Client: A lone tyrosine stands among the aliphatic and charged side chains of this helical site, on an anti sigma factor from Amycolatopsis.

The target sequence is MHAGDQRLHRLVTARSRNATTLRHVLTQWANAVELPDATTDAMALAAYEAMINVVTHAYPARADGPLELSAELRGNAVDVTVSDQGRWQPPAADPGPLHGRGLPLIHALSDRAEIAPGPEGTTVRMRWPVPPTPVRLRRETAQAR

The starting minibinder, 64 residues long, is MTREERIVELRDQISFAKLAIRLVTDIIENQGLDGGIKAENKQYVADTKTHLKNLQDDLAAVLA

How do the two fit together?

Consultant: All the structures and binding effects here are computed, and none is measured. The binder's first helix lays F16, L19, A20, L23, V24 and I27 along a target surface that includes that tyrosine, Y48, and the leucines L45, L105 and L109. Binder D12 meets target R23 and H24, while Y44, on the binder's second helix, hydrogen-bonds to target E49. Each mutant is compared with the baseline, the best design so far.

Client: What does I37->L do in the binder's second helix?

Consultant: It is predicted to be neutral. I37 has no lasting contact, whereas leucine reaches target P104, and binder D47 gains a salt bridge to target R101. These additions bring no clear benefit, so I37 stays.

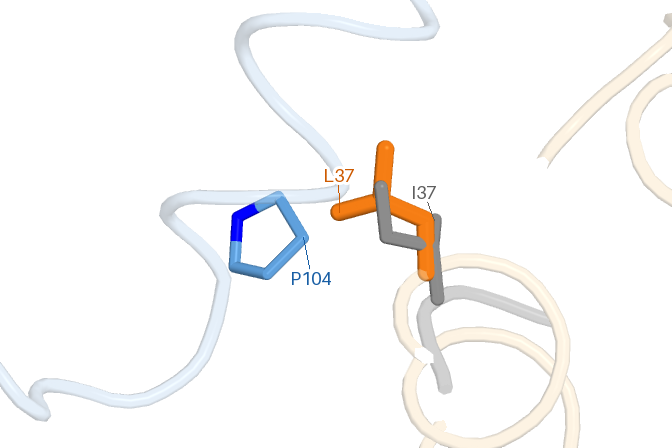
I37->L beside target P104, with the old side chain gray, the new one orange and target residues blue. Dashes in these pictures mark polar contacts in a single prediction; only those that persist from model to model count as bonds in the text.

Client: And L23->N, in the first helix?

Consultant: That mutant is predicted to bind much worse. Leucine nestles against target D41, L45 and L109, while asparagine only grazes those residues and A42. A polar amide is probably a poor partner for the two target leucines.

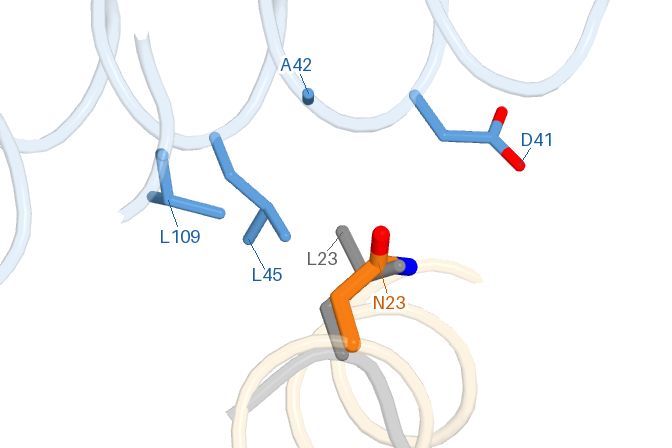
L23->N with target D41, A42, L45 and L109.

Client: What about D12->N/F16->K, on the same helix?

Consultant: The pair is predicted to be very harmful. The mutant cannot be placed on the target reliably, so its contacts are unknown. It gives up the charge that pairs with target R23 and the ring that rests against R23, A44, L45 and Y48. Either loss could be responsible.

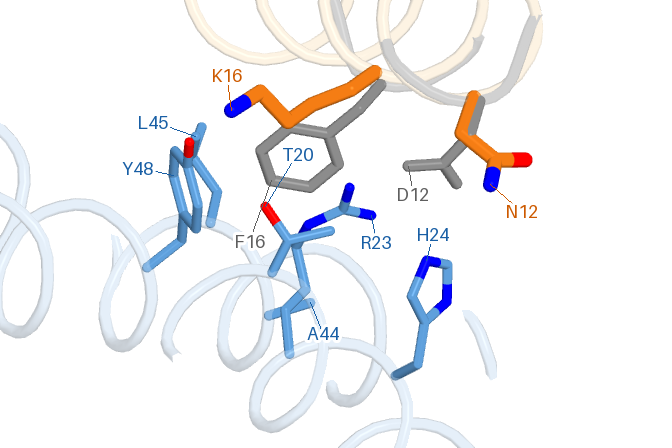
D12->N/F16->K laid onto the earlier design's pose, with target T20, R23, H24, A44, L45 and Y48.

Client: How does T50->I fare in the second helix?

Consultant: It is predicted to be harmless, though no improvement. Neither threonine nor isoleucine keeps any contact with the target, so the extra hydrophobicity presumably has nothing to work with.

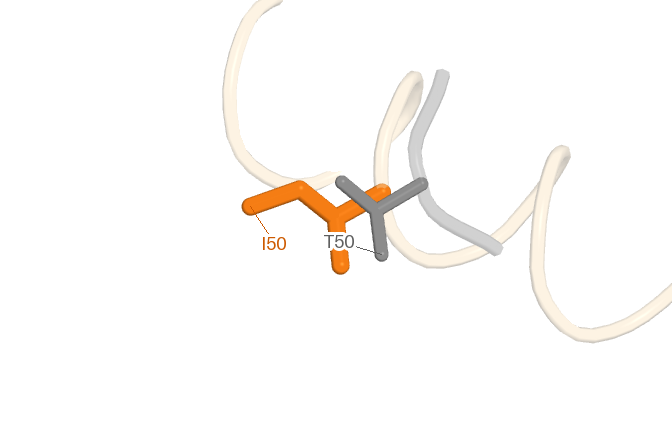
T50->I, with no target residue near enough to draw.

Client: Does the charge reversal E9->K, in the first helix, matter?

Consultant: Predicted binding is about the same. Glutamate only brushes target R17 in this design, and lysine has no stable contact. There seems to be little to lose at this edge, and the baseline keeps E9.

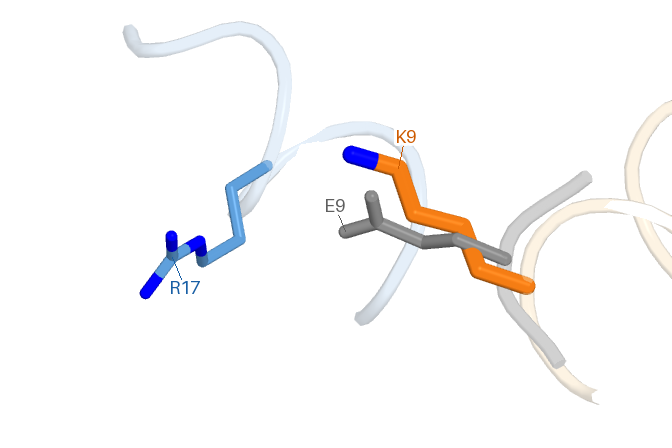
E9->K near target R17.

Client: What happens with F16->W?

Consultant: It is predicted to be strongly deleterious. Tryptophan touches the same target residues as phenylalanine: R23, A44, L45 and Y48. Binder Q31 even gains a hydrogen bond to the backbone of target A108, and binder I37 reaches target P104. The contacts don't explain the loss, although the larger ring may fit less comfortably.

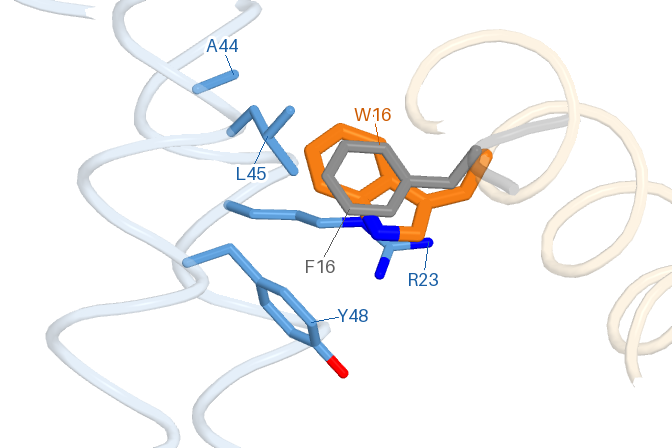
F16->W with target R23, A44, L45 and Y48.

Client: And D12->K?

Consultant: This mutant is predicted to bind worse. Aspartate forms a salt bridge with target R23 and a hydrogen bond with H24. Lysine still leans against H24 but loses both polar interactions, and its positive charge is probably unwelcome beside an arginine.

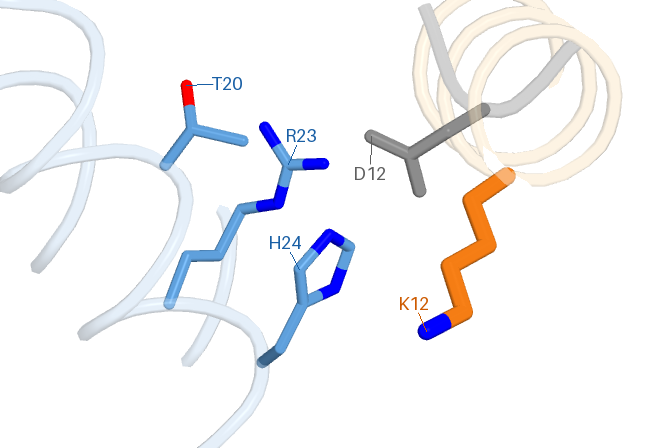
D12->K with target T20, R23 and H24.

Client: What comes of A20->Y, midway along the first helix?

Consultant: It is predicted to be harmful. Alanine touches only target L45, while tyrosine also reaches R101 and L105, and the binder shifts. Binder Y44 leaves target E49 and L105 for R101, losing its hydrogen bond, though Q31 gains one to the target's A108 backbone. The bulky ring seems to win its contacts at a neighbor's expense.

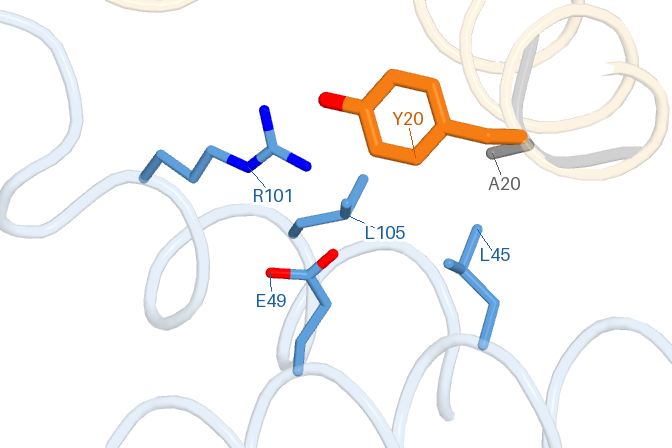
A20->Y with target L45, E49, R101 and L105.

Client: And A20->R?

Consultant: This one is predicted to bind better, and it becomes the baseline. Arginine keeps the contact with target L45, binder Q31 bonds to the target's A108 backbone, and binder F16 loses touch with target A44. A flexible chain may fit where a rigid ring does not, but the contacts leave the gain unexplained. R20 shows no salt bridge, and the Q31 bond also appears in mutants that fare worse.

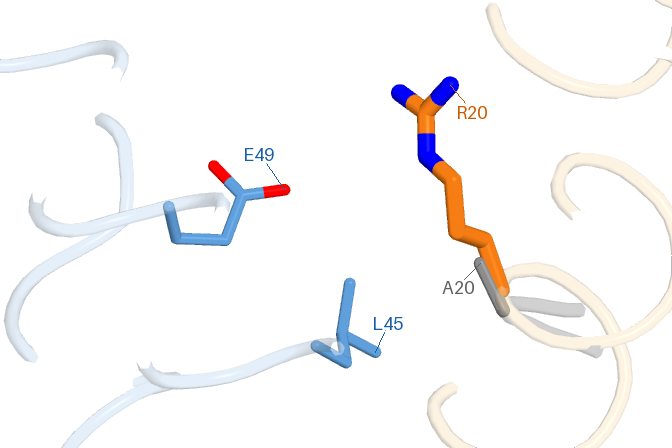
A20->R with target L45 and E49.

Client: With R20 in place, what does I37->T/N41->F do to the second helix?

Consultant: The pair is predicted to be beneficial, and both substitutions join the baseline. Binder position 37 goes from skimming target P104 to no lasting contact. Position 41, previously unengaged, now sets a ring against target P104, L105 and A108. Covering that nonpolar patch is a plausible cause, but this mutant alone cannot divide the credit.

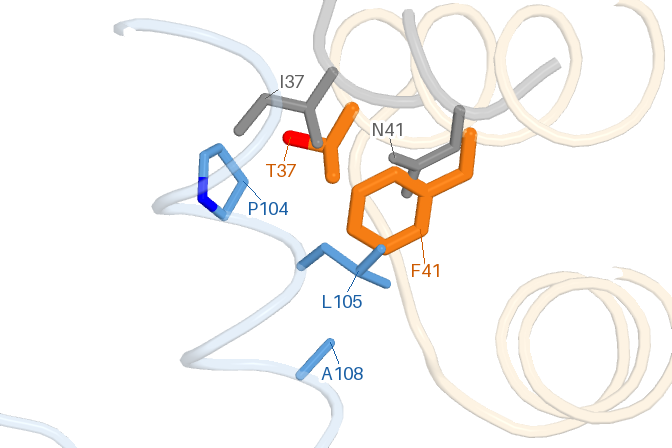
I37->T/N41->F with target P104, L105 and A108.

Client: What does F41->Q do from there?

Consultant: It is predicted to be very deleterious. The ring's contacts with target P104, L105 and A108 give way to glancing ones with R101 and L105. The baseline's salt bridges from binder E9 to target R17 and binder D47 to target R101 also disappear. Since T37 is unchanged, this suggests that F41 supplies much of the earlier gain.

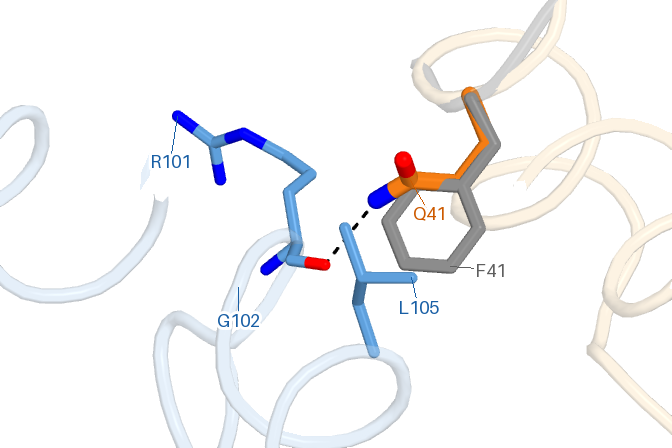
F41->Q, with the old binder laid onto the new pose, beside target R101, G102 and L105.

Client: How about R20->M/F41->W?

Consultant: That mutant is predicted to bind far worse. Methionine touches target L45 as arginine does, and tryptophan adds target R101 to phenylalanine's partners. Binder F16 regains target A44, but the binder's E9 salt bridge and Q31 hydrogen bond are lost. The missing charge or the larger ring could be to blame, and the two cannot be separated here.

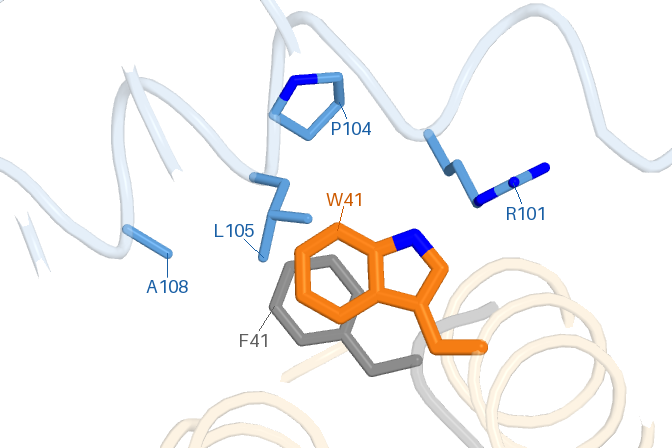
F41->W with target R101, P104, L105 and A108.

Client: What is the effect of E40->R, in the second helix?

Consultant: It is predicted to be neutral, so E40 stays. Glutamate just grazes target P104, and arginine is similarly tentative with P97, G100, R101 and P104. Binder E9 loses its salt bridge to target R17, which suggests that this pairing is dispensable.

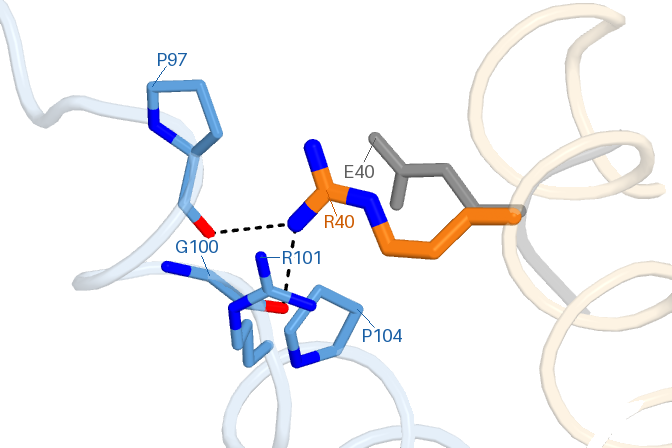
E40->R with target P97, G100, R101 and P104.

Client: And V24->D, in the first helix?

Consultant: The substitution is predicted to be severely harmful. Valine sits against target L105, whereas aspartate makes only faint contact with L45 and L105. Binder F41 loses target A108, and binder Y44 no longer rests against target E49 and L105. Binder R20 gains a salt bridge to target E49, and Q31 settles against target A108, but these apparently cannot offset a charge placed among leucines.

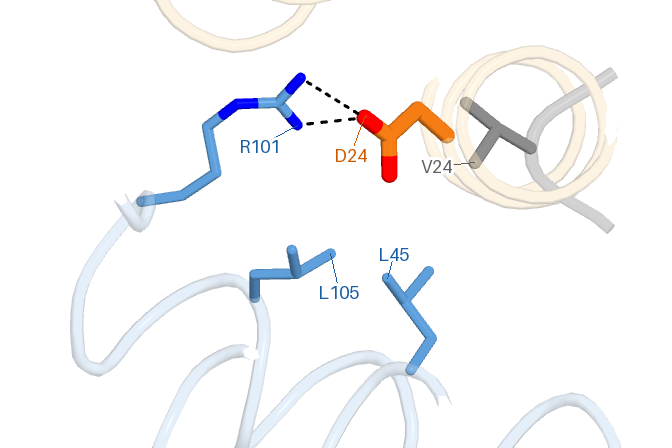
V24->D with target L45, R101 and L105.

Client: What about F16->Y/L23->F?

Consultant: Together they are predicted to bind much worse. Tyrosine retains target R23, L45 and Y48, while the new phenylalanine keeps target D41, L45 and L109 and adds A42. Binder R20 pairs with target E49, and binder E9 loses target R17. The contacts give no clear cause. Both side chains grow, so crowding is possible at either position.

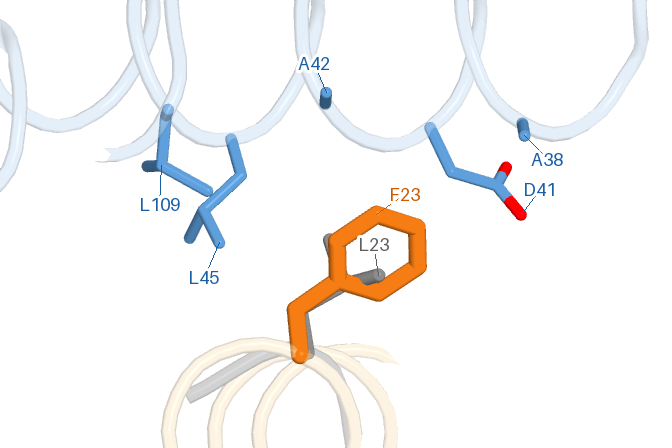
L23->F with target A38, D41, A42, L45 and L109.

Client: How does E40->M turn out?

Consultant: Predicted binding is essentially unchanged, and the substitution is not kept. Methionine lies against target R101 and P104, where glutamate only skims P104. With acidic, basic and nonpolar residues performing alike, this position looks peripheral.

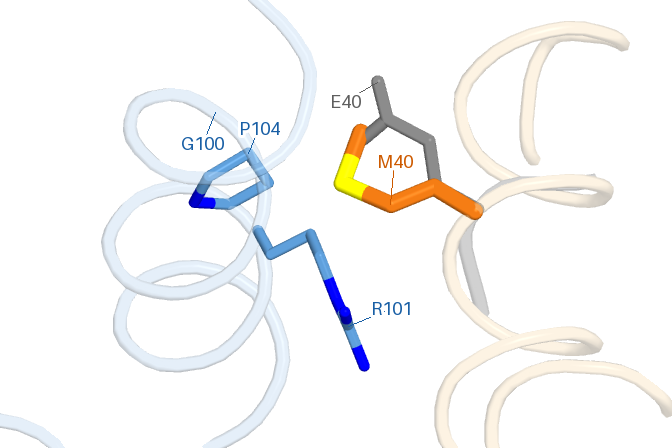
E40->M with target G100, R101 and P104.

Client: Which design comes out best overall?

Consultant: The one carrying A20->R/I37->T/N41->F. It is predicted to bind far better than the start, with a confidently modelled interface.

Its sequence is MTREERIVELRDQISFAKLRIRLVTDIIENQGLDGGTKAEFKQYVADTKTHLKNLQDDLAAVLA

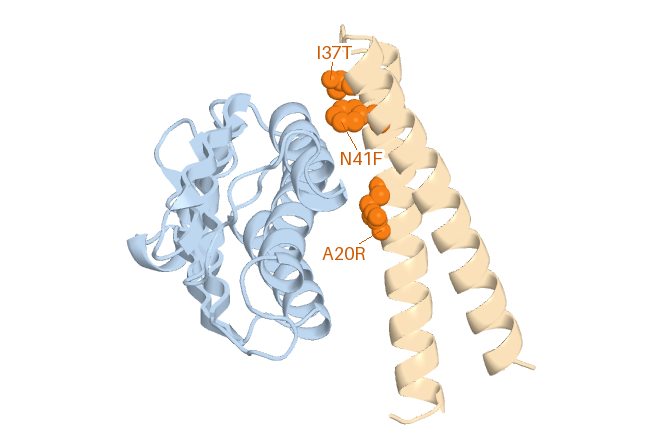
The final complex, with the target pale blue, the binder pale orange and side chains that differ from the start as orange spheres.

Client: So what does this target want from a binder?

Consultant: The predictions favor a closely fitted nonpolar core. In the binder, that means phenylalanine at 16 against target L45 and Y48, leucine at 23 against L45 and L109, valine at 24 against L105, and phenylalanine at 41 over P104, L105 and A108. They also favor aspartate at 12, facing target R23 and H24, and arginine over alanine or tyrosine at 20.

Binder L19, R22, I27, Q31, Y44 and D47 also contact the target in the final model, but none is tested by substitution. Positions 9, 37, 40 and 50 look tolerant of the changes tried.

The predictions argue against lysine at 12, polar or charged side chains at 23, 24 and 41, and bulky rings such as tryptophan at 16 or tyrosine at 20. On this surface, the right size and chemistry appear to matter more than reaching additional target residues.